The binder covered a largely helical surface of glycine cleavage system protein H from Methylophaga, comprising the target's N-terminal segment, its C-terminal helix and tail, and a neighbouring acidic patch. All structures and binding outcomes described here came from computation, not experiment.

Target sequence: MFCIADASDNHQLKRFYTSQHIWIDNTLDPDEITLGITEFYQDLLGDITYIQMPTTNKTYNEAERLFVIESLKSATEFLSPLTGMVTKLNLSLNETPNLINHDPFGTGWICQLRIDKQVKLEQQFMTYMDYELMLDG

Starting minibinder (93 residues): HLSPKEFVMNYIAAFQRTLIKLSEKNGDMSQEEIEKAFSELFEKAKKADSPEEIIELFKEFEKEIVKNFKDKEKVKKVHERAIKRAKKYIKSN

Folding the sequences together gives this model.
């Protein structure tokens, strides 16, 4: 018996997810992951007004504060899901932080980390389906 | 590269996979039953003229599939988020 659903290249299904609502994309380069927050969490945060970015070329340890998202309601700290060096920032968020609200899985990406080649994301993080089932209890 | 219709169908496929995993935990429907129900939806979606038409088919499908699950509110919320994400993708592309 096979699934009749069309196979496709939907990046959401190929990404990994954390319980702190960070998505992790390694599809462009397995050693350089892209990070952002999920559509669910941007909705919970409300209108985003500012991002406190990490420092490029600096190594952050797992669970070290990586970036802070400021909304009209509060400021929320996000911890690095893995040890890695920040290699790139989405500088568009300096001018247009609400890209995270409008396109959290696309142009609302936040930063990229270079990580250890030995890391197996699928062993440490949730799939899309796992994350979806985690939500709402 | 995927067309807008194909992206919407991907969210339907993600919903299908999520329900299969949910049913593995709760015993609501067999994987075969879920696959059969979704195959009918996918057949209709392939014939649709636009991604918006597929979204409407997917909205109507929720009413049918929800009845088979014990945790109806979880199914409704997973479905609602899939719709929302597909709609955001269409607006962004």
């Amino acid at each position: 018996m096979f699934c009749i659903a069309d196979a496709s290249d939907n990046h959401q299904l190929k990404r990994f997810y954390t319980s702190q609502h960070i998505w992790i994309d390694n599809t462009l380069d397995p050693d350089e992951i892209t990070l952002g927050i999920t559509e669910f969490y941007q909705d919970l945060l409300g209108d985003i007004t500012y991002i406190q970015m990490p420092t490029t070329n600096k190594t952050y340890n797992e669970a070290e504060r990586l970036f802070v998202i400021e909304s009209l309601k509060s400021a929320t700290e996000f911890l690095s899901p893995l040890t890695g060096m920040v290699t790139k920032l989405n500088l568009s968020l300096n001018e247009t932080p609400n890209l995270i609200n409008h396109d959290p899985f696309g142009t609302g990406w936040i930063c990229q980390l270079r990580i250890d080649k030995q890391v197996k994301l699928e062993q440490q993080f949730m799939t899309y389906m796992d994350y979806e089932l985690m939500l709402d209890g | 590269h995927l067309s807008p219709k194909e992206f919407v169908m991907n969210y339907i496929a993600a919903f299908q996979r999520t329900l299969i995993k949910l049913s593995e935990k709760n015993g609501d429907m067999s994987q075969e039953e879920i696959e059969k129900a979704f195959s009918e939806l996918f057949e209709k979606a392939k014939k649709a003229d636009s991604p918006e038409e597929i979204i409407e088919l997917f909205k109507e499908f929720e009413k049918e599939i929800v009845k088979n699950f014990k945790d109806k509110e979880k199914v409704k919320k997973v479905h609602e988020r899939a719709i929302k994400r597909a709609k955001k993708y269409i607006k962004s592309n």

The binder met this surface mainly through helices 1 and 4. Each candidate was made from, and compared with, the parent sequence, meaning the best design up to that point.

## Candidate 1: position 21

If lysine 21 was mutated to arginine, binding was predicted to be far poorer. On helix 1, Lys21 had lain against target Met129 and Leu133 and formed a salt bridge with Asp130. The mutant could not be placed reliably. Since the charge was preserved, the broader guanidinium group may have fitted badly.

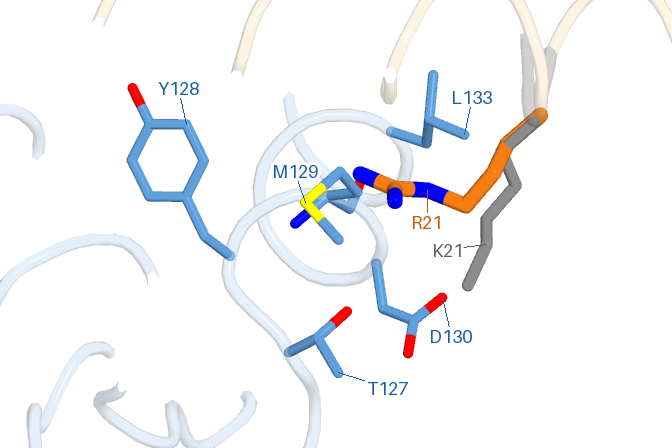
Lysine 21 (gray) to arginine (orange), overlaid on the parent pose, with target residues including Met129, Asp130 and Leu133 in blue. Each close-up shows one of several predicted models, with close polar atoms joined by dashes; some don't hold up in repeat predictions, and the text doesn't count them.

## Candidate 2: position 88

With lysine 88 changed to valine, the binder was expected to bind less tightly. From helix 4, Lys88 had paired with target Glu39 and hydrogen-bonded to the backbone of Asn101. The short, uncharged valine kept no stable contact, which probably accounted for the decline.

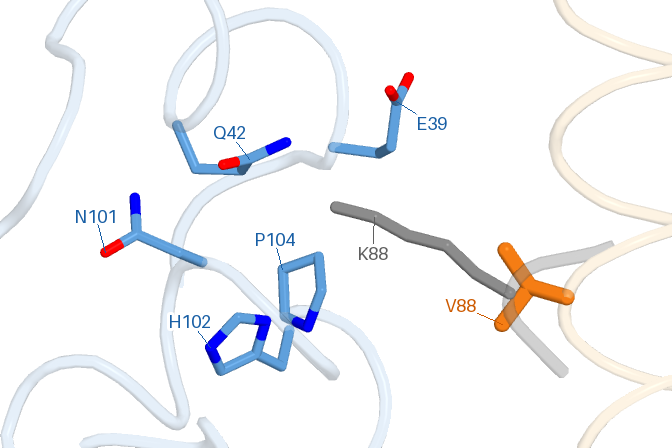
Lysine 88 to valine, with target Glu39, Asn101 and His102.

## Candidate 3: position 84

The lysine 84 to valine mutant looked like a large step backward in the predictions. Salt bridges from this helix 4 position to target Glu39 and Asp43 disappeared, and the binder shifted. A positive charge facing the acidic patch apparently helped to set its orientation.

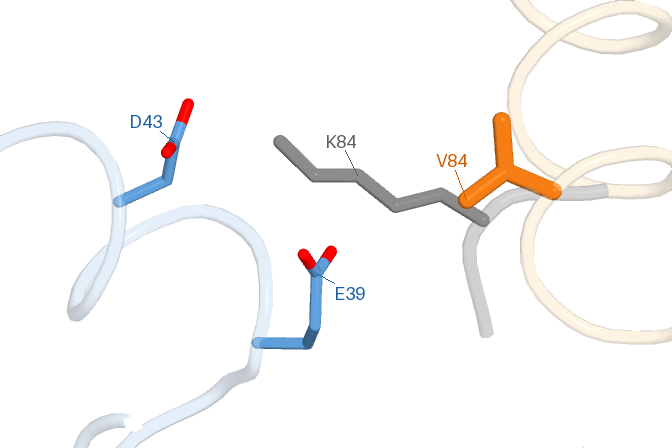
Lysine 84 to valine, with target Glu39 and Asp43.

## Candidate 4: position 13

After mutation of alanine 13 to phenylalanine, the modelled binder held the target more tightly than the parent sequence did. Ala13, on helix 1, had only grazed target Ala5, whereas the ring rested against Ala7 and Leu13. It likely buried nonpolar surface beyond the reach of a methyl group. The mutation was carried forward.

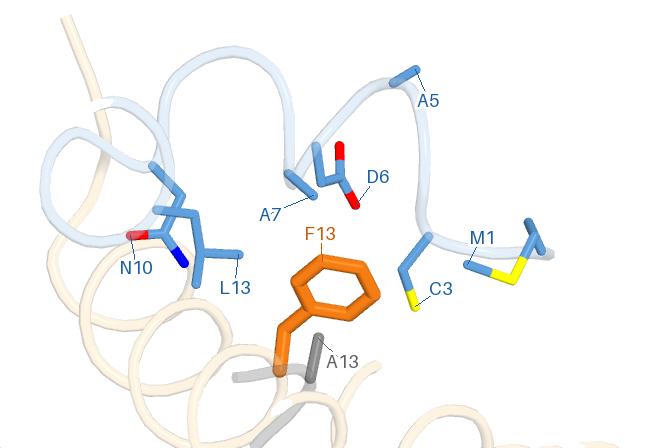
Alanine 13 to phenylalanine, with target Ala5, Ala7 and Leu13.

## Candidate 5: position 92

Mutating serine 92 to glutamate was estimated to leave binding essentially unchanged. At the end of helix 4, a marginal contact with target His102 became a hydrogen bond. Competition from water may have offset its value, and serine was retained.

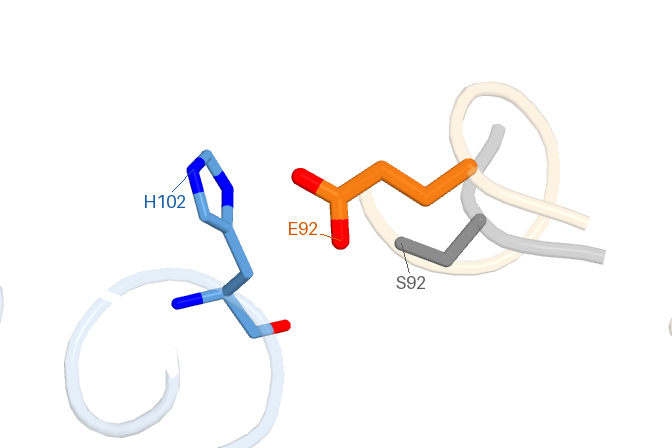
Serine 92 to glutamate, with target His102.

## Candidate 6: positions 10 and 21

Versus the parent sequence, a candidate combining asparagine 10 to tyrosine with lysine 21 to leucine was predicted to bind far worse. On helix 1, binder Asn10 had contacted the target's own Asn10, including through a backbone hydrogen bond, while Lys21 had paired with target Asp130. No dependable model of the complex emerged. Either the lost charge or the bulky tyrosine could have been responsible, since neither mutation was tested alone.

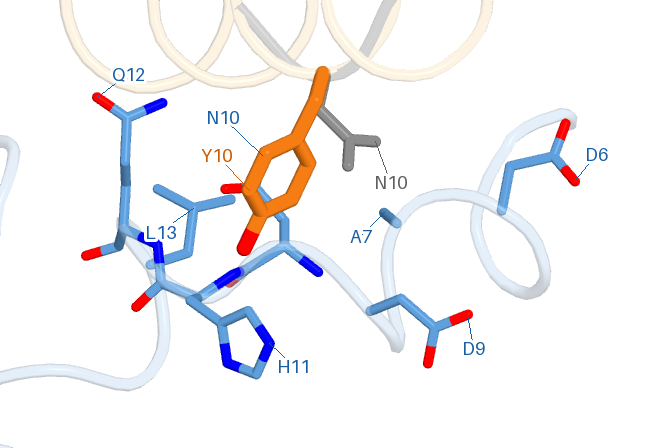
Asparagine 10 to tyrosine, overlaid on the parent pose, with target Asp9, Asn10 and Gln12.

## Candidate 7: positions 11 and 14

If tyrosine 11 was mutated to glutamate and alanine 14 to leucine, binding was predicted to improve. Both lay on helix 1. Ala14 had touched only target Tyr128, while leucine also reached Gln12 and Leu13. Glu11 gave up the tyrosine's contact with target Gln12 and merely brushed Tyr128. Nearby, binder Asn10 exchanged its earlier contacts with target Asn10 for a different hydrogen bond. Fuller packing by leucine was a plausible cause, although its effect was not isolated. Both mutations were carried forward.

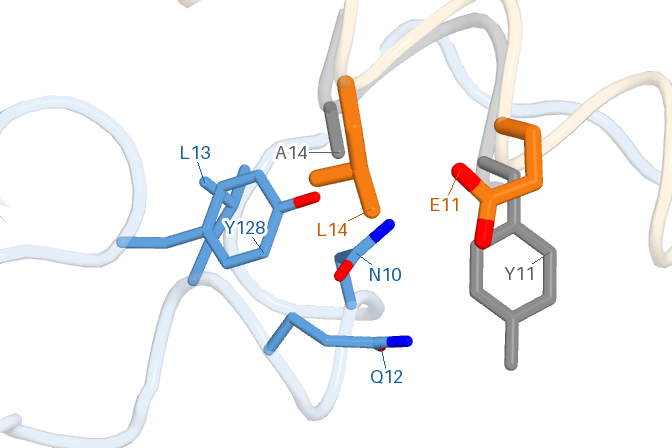
Alanine 14 to leucine and tyrosine 11 to glutamate, with target Asn10, Gln12, Leu13 and Tyr128.

## Candidate 8: position 9

With methionine 9 changed to leucine, the binder was expected to bind about as tightly. The leucine, on helix 1, settled against target Ile4, which methionine had scarcely reached. This swap of similar nonpolar groups perhaps buried little additional surface, and it was not kept.

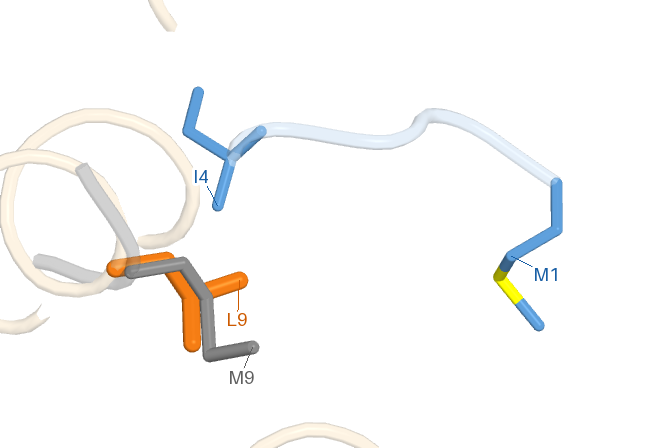
Methionine 9 to leucine, with target Met1 and Ile4.

## Candidate 9: position 46

The lysine 46 to glycine mutant looked neutral in the calculations. Helix 2 lost a faint contact with target Met1, while binder Met9 gained one with target Phe2. The lysine evidently contributed little to the interface, but it stayed in the parent sequence.

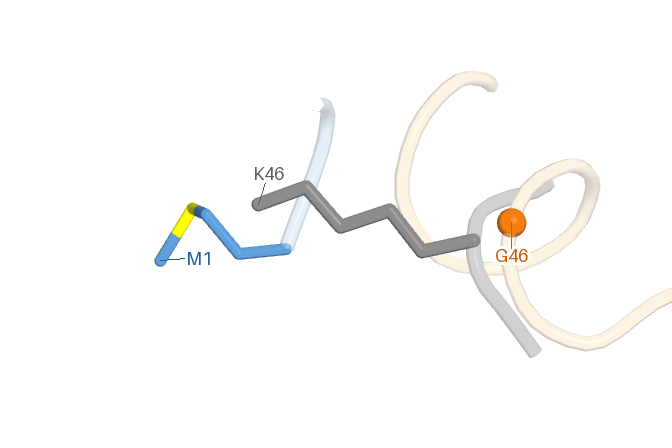
Lysine 46 to glycine, with target Met1.

## Candidate 10: position 85

After mutation of arginine 85 to leucine, the binder was predicted to hold the target far more loosely than the parent sequence did. From helix 4, Arg85 had lain along target Glu39, hydrogen-bonded to Tyr128 and formed a salt bridge with Glu132. The mutant's placement was uncertain, plausibly because leucine could supply neither polar interaction at this junction of two target helices.

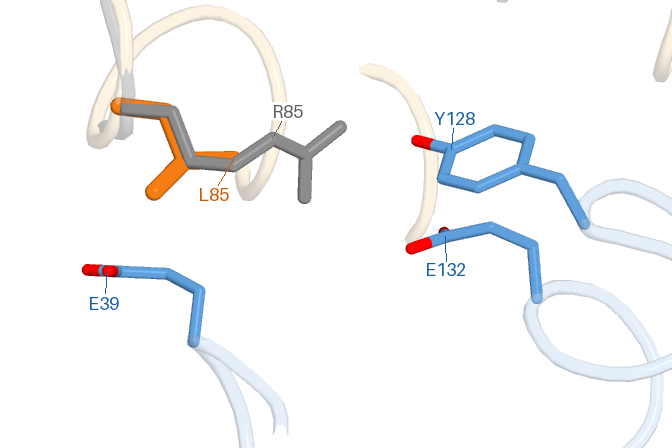
Arginine 85 to leucine, overlaid on the parent pose, with target Glu39, Tyr128 and Glu132.

## Candidate 11: positions 17 and 78

Together, arginine 17 to isoleucine and valine 78 to lysine were estimated to diminish binding sharply. On helix 1, Ile17 preserved the contact with target Met129. On helix 4, where valine had hardly met target Glu132, Lys78 pressed against it and hydrogen-bonded to its backbone and that of Gly137. Binder Arg81 gained salt bridges to target Glu39 and Asp43, but binder Leu14, Lys74 and Lys77 lost their packing against target Gln12, Leu133 and Asp136, respectively. These losses may have outweighed the new polar contacts, although neither mutation could be singled out.

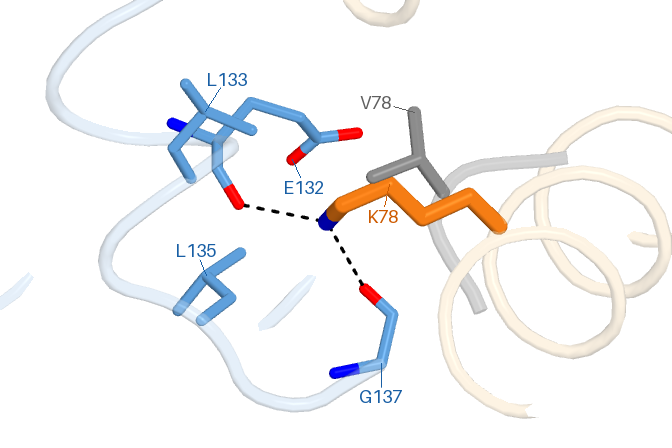
Valine 78 to lysine, with target Glu132, Leu133, Leu135 and Gly137.

## Candidate 12: position 2

Relative to the parent sequence, the leucine 2 to valine mutant was computed to bind about equally well. Neither side chain at this loop position engaged the target consistently. Elsewhere, target Asn10 gained a contact with binder Leu14 and lost its hydrogen bond with binder Asn10. Leucine was retained.

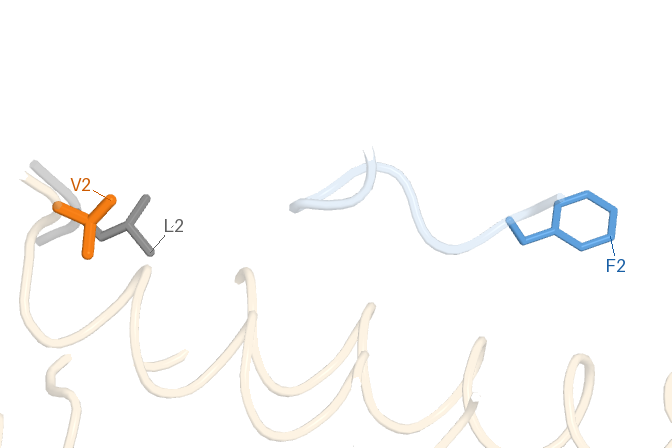
Leucine 2 to valine, with target Phe2.

## Candidate 13: position 46

If lysine 46 was mutated to valine, predicted binding remained comparable. A glancing contact with target Met1 gave way to one with Phe2. As with glycine, the result suggested a tolerant position at the edge of the interface, and the mutation was not adopted.

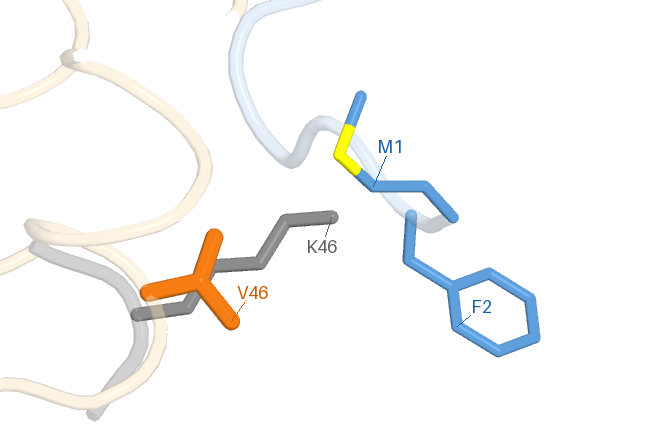
Lysine 46 to valine, with target Met1 and Phe2.

## Candidate 14: position 17

With arginine 17 changed to leucine, the binder was expected to bind roughly as tightly. Leucine maintained the contact with target Met129 and added Leu13, so the charge appeared dispensable. This tolerance cast suspicion on Lys78 in candidate 11, although the β-branched isoleucine need not have behaved like leucine. Arginine was retained.

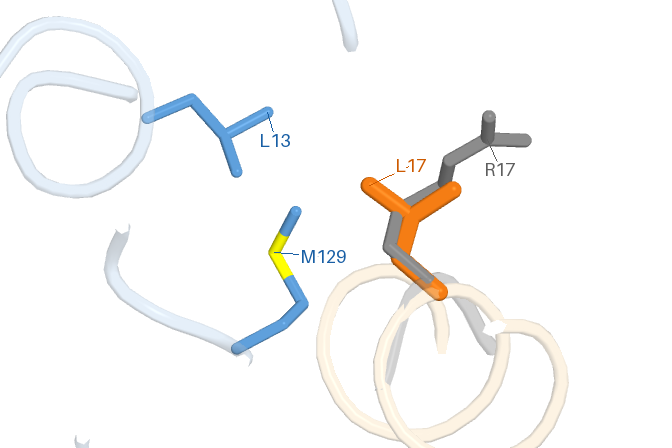
Arginine 17 to leucine, with target Leu13 and Met129.

## Candidate 15: position 18

The threonine 18 to tryptophan mutant looked like a major setback for modelled binding. Thr18, on helix 1, had sat against target Glu132 and Leu133, whereas tryptophan met Met129 and Leu133. Binder Lys74 moved its packing from target Leu133 to Asp136, and binder Arg81 lost its hydrogen bond to the backbone of target Glu132. The large indole probably disturbed the seating of helix 4.

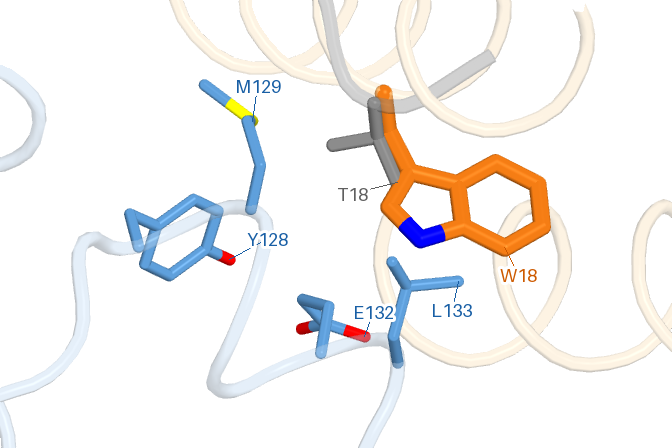
Threonine 18 to tryptophan, with target Met129, Glu132 and Leu133.

## Candidate 16: position 9

Mutating methionine 9 to histidine was estimated to have little effect on binding. The ring lay against target Phe2 and Ile4, yet, as with leucine, closer contact brought no clear benefit, possibly because the target's N terminus was flexible. The mutation was not kept.

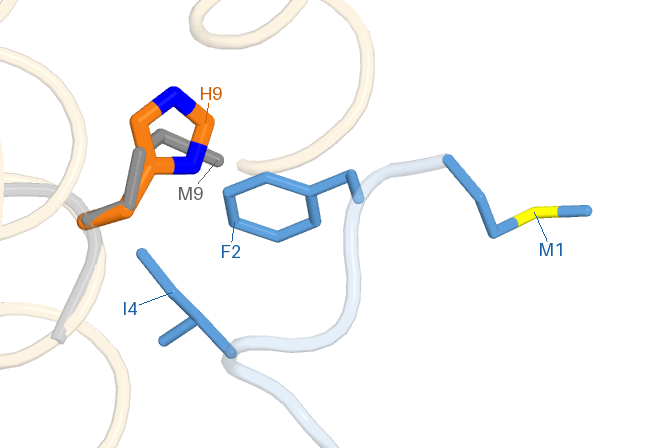
Methionine 9 to histidine, with target Met1, Phe2 and Ile4.

## The resulting design

Candidate 7 ranked best overall and was predicted to bind far better than the starting design, with a confidently modelled interface. It carried alanine 13 to phenylalanine, tyrosine 11 to glutamate and alanine 14 to leucine.

Final sequence: HLSPKEFVMNEIFLFQRTLIKLSEKNGDMSQEEIEKAFSELFEKAKKADSPEEIIELFKEFEKEIVKNFKDKEKVKKVHERAIKRAKKYIKSN

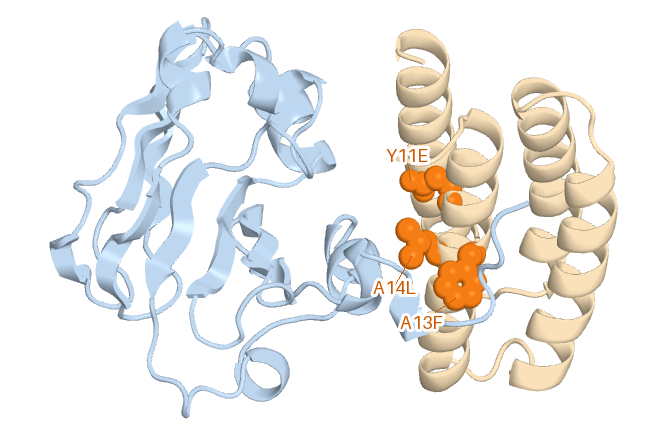
The final complex, with the target in pale blue, the binder in pale orange and side chains that differ from the start as orange spheres.

On helix 1, the predictions favored substantial nonpolar side chains around target Leu13. In the final model, binder Phe13 covered target Ile4 and Leu13, and binder Leu14, tested only alongside Glu11, covered target Gln12, Leu13 and Tyr128. Further along, they favored a compact residue at position 18 and lysine at position 21, whose aliphatic stem and charged tip suited target Met129, Leu133 and Asp130.

On helix 4, they favored long, positively charged side chains facing the target's carboxylates, with binder Lys84 opposite Asp43, Arg85 opposite Glu132 and Lys88 opposite Glu39. Binder Arg81 similarly engaged target Glu132 and Asp136 but was never mutated.

The substitutions tried at positions 2, 9, 46 and 92 made little predicted difference, as did leucine at 17, even where contacts were added. The predictions argued against replacing Lys84, Arg85 or Lys88 with aliphatic residues, placing a bulky ring at position 18, exchanging Lys21 even for arginine, and combining Ile17 with Lys78.